Designing a nanobody against a Streptomyces pentapeptide repeat protein

The target, a pentapeptide repeat-containing protein or one domain of it: MPGADLYRAHLEAAVLDEADLTGASLVKAELDGASLRGARLDGADFGSVEMYDVDAREASLDAVDLRGADLSDASVAQTFMQVVLDDRTVVDGLTGTVFGPAVVVDAEGRRELSGADLESWLNSKGAKVRVLSS

The starting nanobody: QVQLVESGGGSAQPGGSLRLSCAVSGSGFYILTMGWFRQAPGKQRELVARIFSSDGGTNYADSVKGRFTISRDNGWNTVYLQSNSLKPEDSAVYYCNVIVVDVDTDKIYKYWGQGTQVTVSS

Structure prediction before any mutation:
């Protein structure tokens, strides 16, 4: 399913484990409760996606656009999170471990955050993550 | 448009060294991450080393720590991999990888080089 057009798709509780969603458009998709374990999401556009309580452990998220996404209570593990975030991105309850860096775009402009800076930004917004250095 | 040009691959004896280079060209973006991955026949592509523009931090695969060093020029136009104490298991196609951010849209993109073969005799 590389490059799939899933704009506003209704995928609540879907099992998408190991799915190839590389480059997919998931803008405004509804993925609450979905399982994405081991899914490949590199380059996907997750703008304004609803991902409450999603299991994304071992998913690949390199170059994912997460502006406006709702990741409340989602789970990650050793996930590369080289993503774009903004003030609309909701990370309350996001748990697990990630690698940066990430880009935050907000009223303060565009900032590259890594390591402790990225960890502090995420956790100040309600996440419970560690940002791994290696 | 981002273009990557790799060089420096080739053959080496065990214990030898090679220096890989990747020139990054284009406009309208800035570099977030540069790195090197490798893929041996029948294996998955694996991380070798990454370097981050945000703080200069690095990340190495355990199999290459102490033997390989990633570096870059001051302008972030070229990333290097100094590969010392080479072993036959280091034989693979090595791929340059960059993560970039478009300065106008803030979209983030991942680009790969075409690969350069490294062969270490057994």
């Amino acid at each position: 399913m590389p490059g799939a057009d899933l704009y506003r798709a209704h995928l609540e509780a879907a099992v998408l484990d190991e799915a190839d969603l590389t480059g997919a458009s998931l803008v405004k998709a509804e993925l609450d409760g979905a399982s994405l374990r081991g899914a490949r999401l590199d380059g996907a556009d997750f703008g304004s996606v609803e991902m409450y309580d999603v299991d994304a452990r071992e998913a690949s998220l390199d170059a994912v656009d997460l502006r406006g996404a709702d990741l409340s209570d989602a789970s990650v593990a050793q996930t590369f999170m080289q993503v774009v975030l903004d003030d609309r991105t909701v990370v309350d309850g996001l748990t697990g471990t990630v690698f940066g860096p990430a880009v935050v775009v907000d009223a303060e402009g565009r900032r590259e955050l890594s390591g402790a800076d990225l960890e502090s930004w995420l956790n100040s917004k309600g996440a419970k993550v560690r940002v791994l250095s290696s | 448009q981002v273009q990557l040009v790799e060089s420096g691959g080739g053959s080496a004896q065990p214990g030898g060294s090679l220096r890989l280079s990747c020139a990054v060209s284009g406009s309208g973006f800035y570099i977030l991450t540069m790195g090197w991955f490798r893929q041996a026949p029948g294996k998955q592509r694996e991380l070798v080393a990454r370097i981050f523009s945000s703080d200069g931090g690095t990340n190495y695969a355990d199999s290459v720590k102490g033997r390989f060093t990633i570096s870059r020029d001051n302008g972030w136009n070229t990333v290097y991999l100094q590969s010392n104490s080479l072993k036959p298991e280091d034989s693979a196609v090595y791929y340059c990888n960059v993560i970039v951010v478009d300065v106008d849209t803030d979209k983030i993109y991942k680009y790969w080089g075409q690969g350069t073969q490294v062969t270490v005799s057994s």

The site combines strand residues of the target (Val103, Val105, Arg110, Glu112) with loops carrying acidic groups (Asp42, Asp62, Asp65), polar Gln82 and nonpolar surfaces (Ala63, Phe80, Val84, Phe99, Pro101). All structures and outcomes here are a model's predictions, not measurements, and real binding may differ.

Numbering runs sequentially along each chain, with no antibody scheme. Swaps are always in the nanobody, and each mutant is compared with the template, the best design so far.

1. What does Ser54Ala do in CDR2? Result: computed binding is essentially unchanged, and the template stays. Alanine still rests against target Glu112 but lacks the hydroxyl that hydrogen-bonded to target Ser114. Binder Thr58 gains a backbone hydrogen bond to target Ser134, which may compensate.

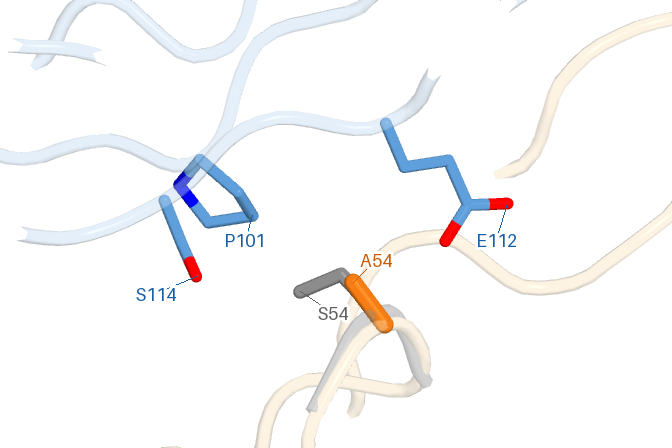
Ser54Ala near target Glu112 and Ser114, with the old side chain gray, the new one orange and target residues blue. Each close-up shows one of several predicted models, with close polar atoms joined by dashes; a bond that most other predictions lack is treated as absent in the text.

2. How does Leu32Phe fare in CDR1? Result: the mutant ranks far lower. Leucine fits against target Pro101, Val103 and Glu112, whereas phenylalanine yields no reliable complex. A rigid ring may be too bulky for this spot.

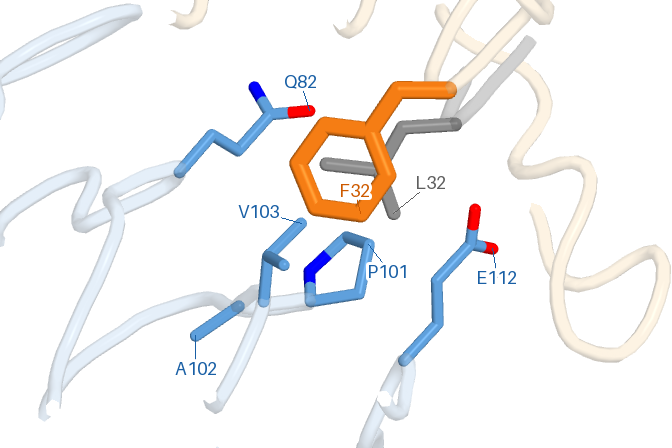
Leu32Phe beside target Pro101, Val103 and Glu112.

3. What comes of adding a hydroxyl in CDR2, with Phe52Tyr? Result: computed binding goes down. Phenylalanine lies against target Pro101, but the tyrosine mutant cannot be placed with confidence. The polar tip may be ill suited to this nonpolar contact.

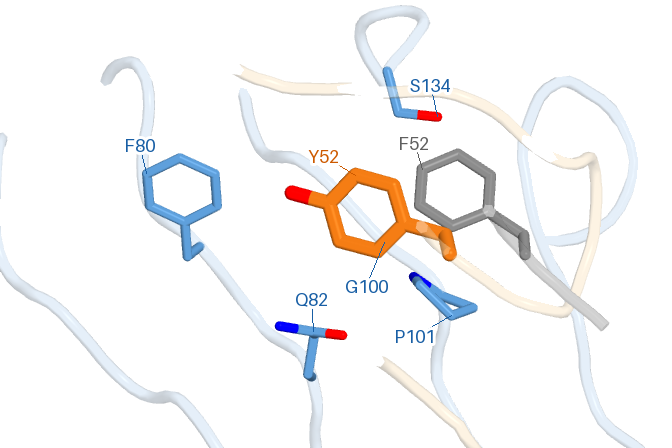
Phe52Tyr near target Phe80, Gln82 and Pro101.

4. What happens with Val101Ile/Asp106Lys/Tyr109Glu in CDR3? Result: computed binding drops sharply, and the docking becomes uncertain. Binder Val101 and Tyr109 only graze the target, while Asp106 touches target Val105 and forms a salt bridge with target Arg110. Lysine would put like charges together, a plausible cause, though no swap is isolated.

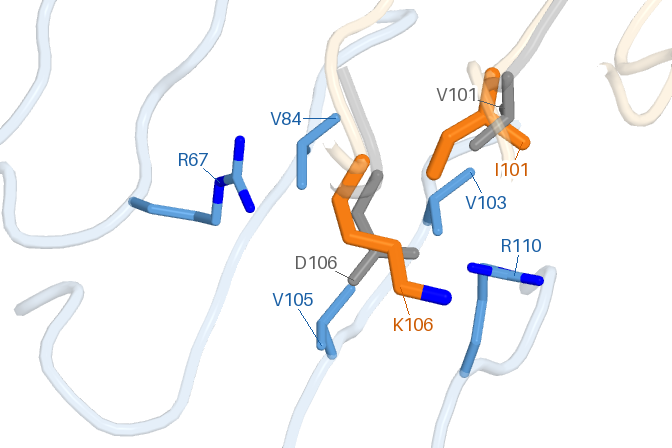
Asp106Lys and Val101Ile, laid onto the template's pose, near target Val103, Val105 and Arg110.

5. And Tyr30Asp/Thr33Val in CDR1, joined by Gly57Ser in CDR2? Result: this mutant ranks lower, with no dependable placement. In the template, Tyr30 hydrogen-bonds to target Arg110 and leans on target Glu112, Thr33 hydrogen-bonds to target Gln82, and Gly57 has no steady partner. Valine cannot make threonine's bond, and aspartate could repel Glu112, but the causes cannot be separated.

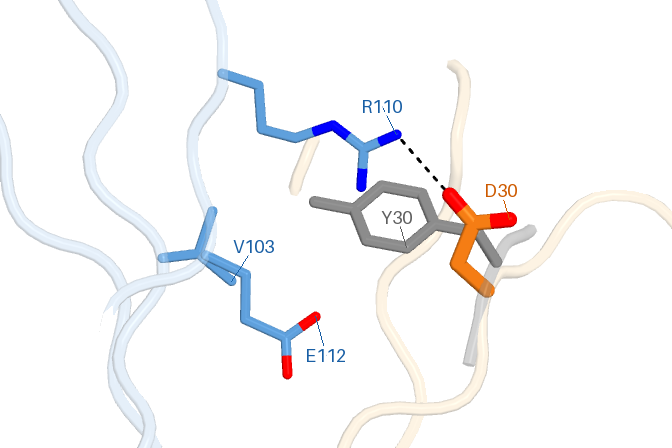
Tyr30Asp near target Arg110 and Glu112.

6. What is the effect of Ile108Pro in CDR3? Result: computed binding goes up, and this mutant becomes the template. Isoleucine touches target Ala63, Val83 and Val84. Proline keeps Ala63 and Val84, trading Val83 for Val64 and Asp65. Its compact ring probably suits this loop surface and may also stiffen CDR3.

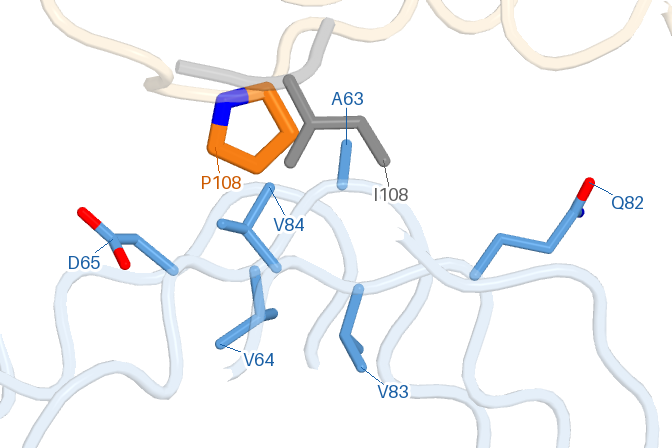
Ile108Pro against target Ala63, Val64, Asp65 and Val84.

7. How does Phe52Val/Val101Ile/Val103Tyr, spanning CDR2 and CDR3, compare? Result: it ranks higher, and all three swaps enter the template. Binder Val52 keeps the contact with target Pro101, and the longer Ile101 presses on target Val103, which valine only brushed. Binder Tyr103 retains a backbone hydrogen bond to target Arg110. Target Glu112 trades its contacts with binder Tyr30, Ser53 and the Ser54 backbone for a new hydrogen bond to Ser54. No single swap can take the credit.

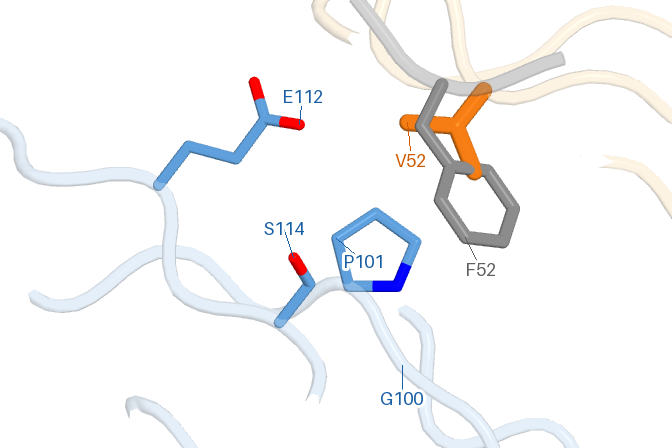
Phe52Val near target Pro101 and Glu112.

8. What does a positive charge do in CDR3, with Ile99Arg? Result: computed binding falls steeply. Isoleucine sits against target Asp62 and Gln82, and with arginine the model finds no convincing arrangement. Although an acid is nearby, a long charged side chain may not fit the space.

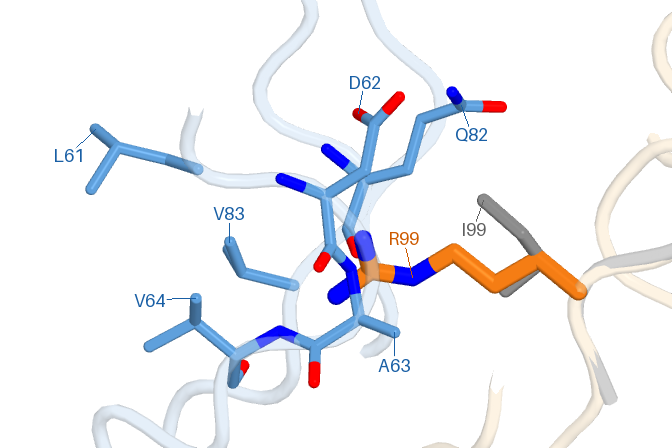
Ile99Arg, laid onto the template's pose, near target Asp62 and Gln82.

9. Returning to CDR3 position 108, what about Pro108Leu? Result: the mutant ranks lower, so proline stays. Leucine touches target Ala63, Val83 and Val84, as isoleucine did, and gives up Val64 and Asp65. Packing around target Arg110 also shifts. Both branched chains trail proline, suggesting that shape matters more here than hydrophobic bulk.

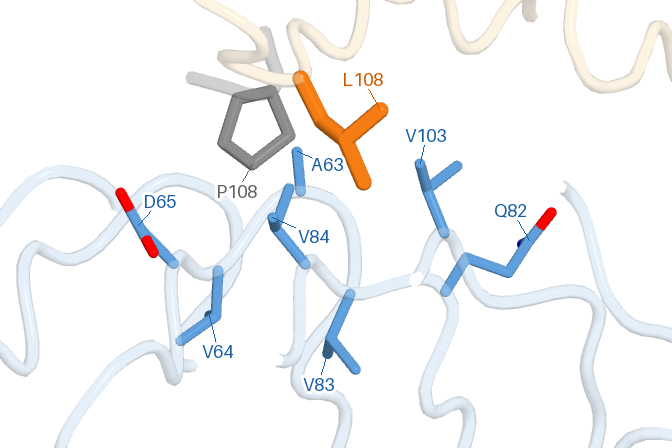
Pro108Leu among target Ala63, Val64, Asp65, Val83 and Val84.

10. What follows from Val52Phe/Gly57Ser in CDR2 with Lys107Arg in CDR3? Result: computed binding goes far down. Phe52 still meets target Pro101, Ser57 finds no lasting partner, and Arg107 keeps lysine's salt bridge to target Asp45. The contacts around target Glu112 revert to their earlier pattern, hinting that position 52 influences them. These modest changes do not explain so large a loss.

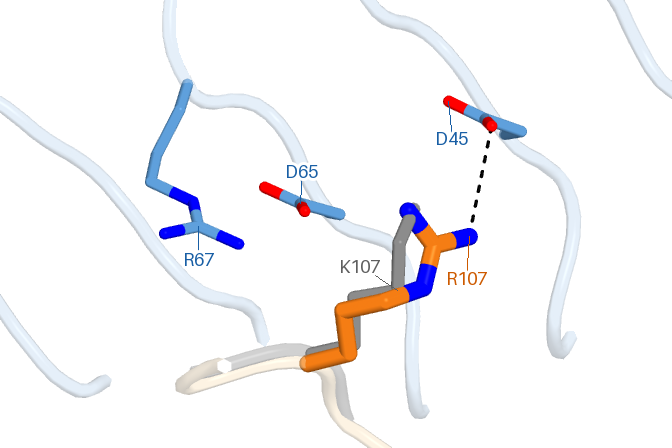
Lys107Arg near target Asp45, Asp65 and Arg67.

11. How does CDR1 respond to Thr33Tyr? Result: the mutant ranks much lower. Threonine hydrogen-bonds to target Gln82 and nestles against both it and target Pro101. Tyrosine only leans on Gln82, so its ring is probably too large to settle where threonine does.

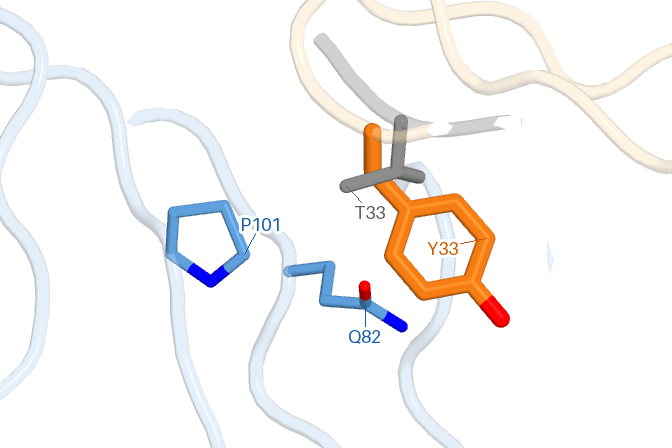
Thr33Tyr beside target Gln82 and Pro101.

12. What about Thr58Ile in CDR2 with Asp102Gly/Lys110Tyr in CDR3? Result: computed binding goes down. Position 58 skims target Ser134 either way, and Gly102 just reaches target Arg110. Binder Tyr110 exchanges lysine's salt bridges to target Asp42 and Asp62 for packing against Asp42 and Ala63. Binder Arg50 pairs with Asp62 but loses its hydrogen bond to the backbone of target Gly100. Which swap is responsible remains open.

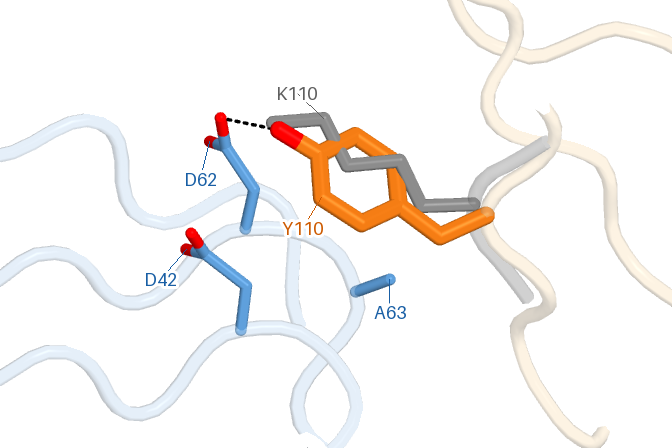
Lys110Tyr near target Asp42, Asp62 and Ala63.

13. Does the branching change in Leu32Ile matter in CDR1? Result: the ranking hardly moves, and leucine is kept. Isoleucine reaches the same target residues, Pro101, Val103 and Glu112. This spot appears to accept either aliphatic side chain of this size.

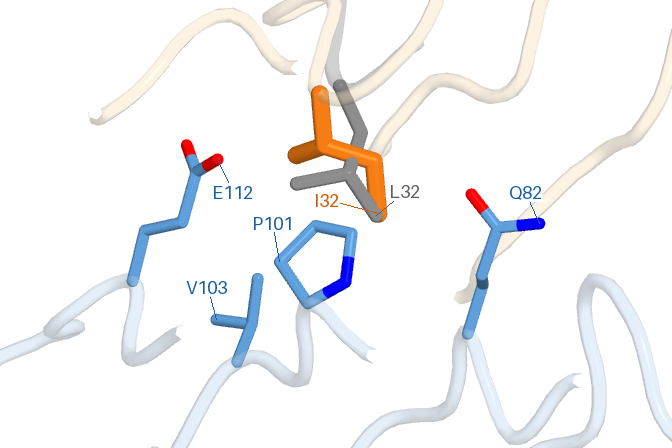
Leu32Ile against target Pro101, Val103 and Glu112.

14. What does Leu32Trp/Val52Ile/Ser54Tyr do across CDR1 and CDR2? Result: computed binding drops a long way. Trp32 spreads onto target Gln82, Val83 and Ala102 but leaves Glu112, while Ile52 stays on target Pro101. Tyr54 touches Glu112 without serine's hydrogen bond, and binder Lys107 comes near the like charge of target Arg67. Crowding at position 32 would agree with the phenylalanine mutant, though the other swaps may contribute.

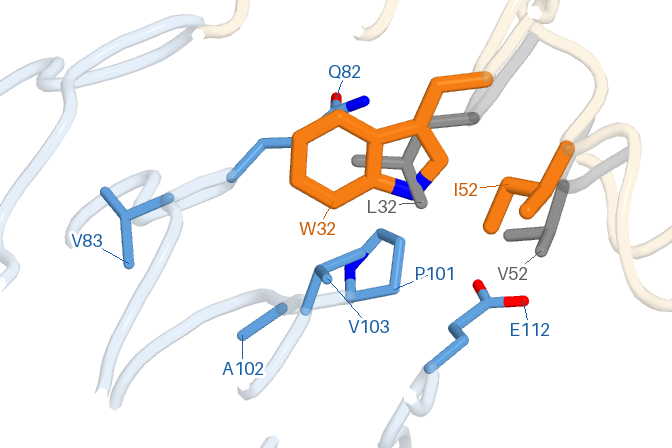
Leu32Trp and Val52Ile near target Gln82, Pro101 and Val103.

15. How does Asn59Leu fare in CDR2? Result: the mutant ranks higher and becomes the template. Asparagine touches only target Ser134, whereas leucine also reaches target Phe80 and Phe99. Covering these aromatic rings with a nonpolar side chain likely accounts for the gain. It comes even though binder Thr33 lets go of target Gln82 and binder Arg50 leaves Phe80.

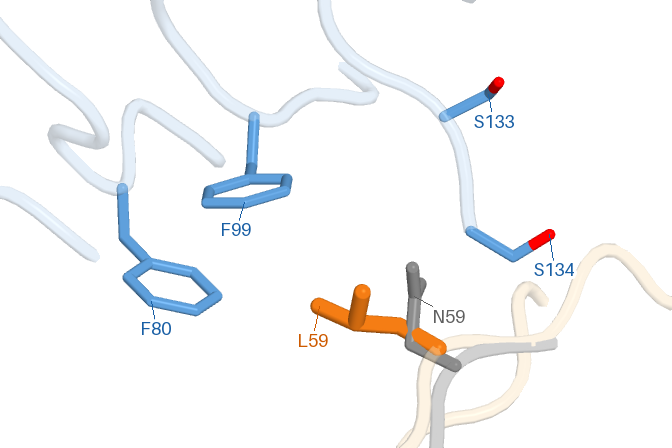
Asn59Leu beside target Phe80, Phe99 and Ser134.

16. What happens with Lys110Trp in CDR3? Result: computed binding holds about level, and lysine remains. Tryptophan gives up the salt bridges to target Asp42 and Asp62 and lies against target Thr22, Asp42 and Ala63. Binder Thr33 regains its hydrogen bond to target Gln82. These gains may offset the lost charge pairs, so the bridges appear replaceable.

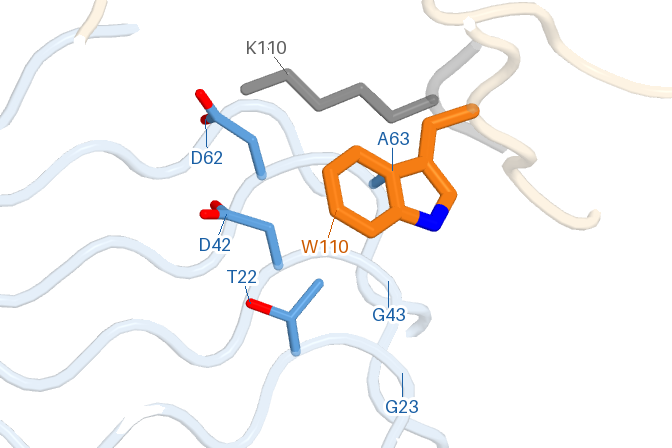
Lys110Trp near target Thr22, Asp42, Asp62 and Ala63.

The best design carries Phe52Val/Asn59Leu/Val101Ile/Val103Tyr/Ile108Pro. It ranks far higher than the starting nanobody, and its interface is confidently predicted.

Its sequence: QVQLVESGGGSAQPGGSLRLSCAVSGSGFYILTMGWFRQAPGKQRELVARIVSSDGGTLYADSVKGRFTISRDNGWNTVYLQSNSLKPEDSAVYYCNVIVIDYDTDKPYKYWGQGTQVTVSS

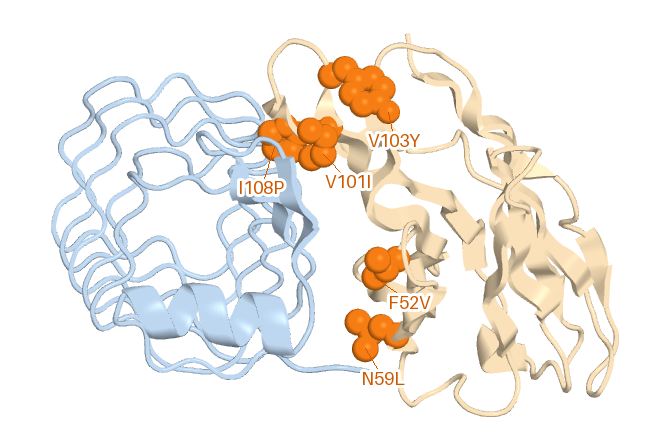
The final complex, with the target pale blue, the nanobody pale orange and side chains that differ from the start as orange spheres.

So what does this target want? The predictions favor well-fitted nonpolar side chains. The clearest cases are binder Leu59 over target Phe80 and Phe99, and binder Pro108 against the target loop from Ala63 to Asp65. Around target Pro101 and Val103, they favor leucine or isoleucine at binder position 32 and a small Thr33, along with Val52 and Ile101, which are supported only as a group with Tyr103. Binder Ile99 fits beside target Asp62 and Gln82, and framework Leu47 rests on target Phe80.

Polar contacts complete the modelled interface. Binder Arg50 hydrogen-bonds to target Gln82 and the Gly100 backbone, binder Asp106 pairs with target Arg110, and the backbones of binder Tyr103 and Thr105 bond to target Arg110 and Arg67. There is more freedom at binder position 110, where tryptophan matches lysine, and at 54, where alanine matches serine in the starting design.

The predictions disfavor aromatic rings at binder positions 32 and 33, tyrosine at 52, arginine at 99 and leucine in place of Pro108. With less certainty, they also argue against a positive charge at 106, facing target Arg110.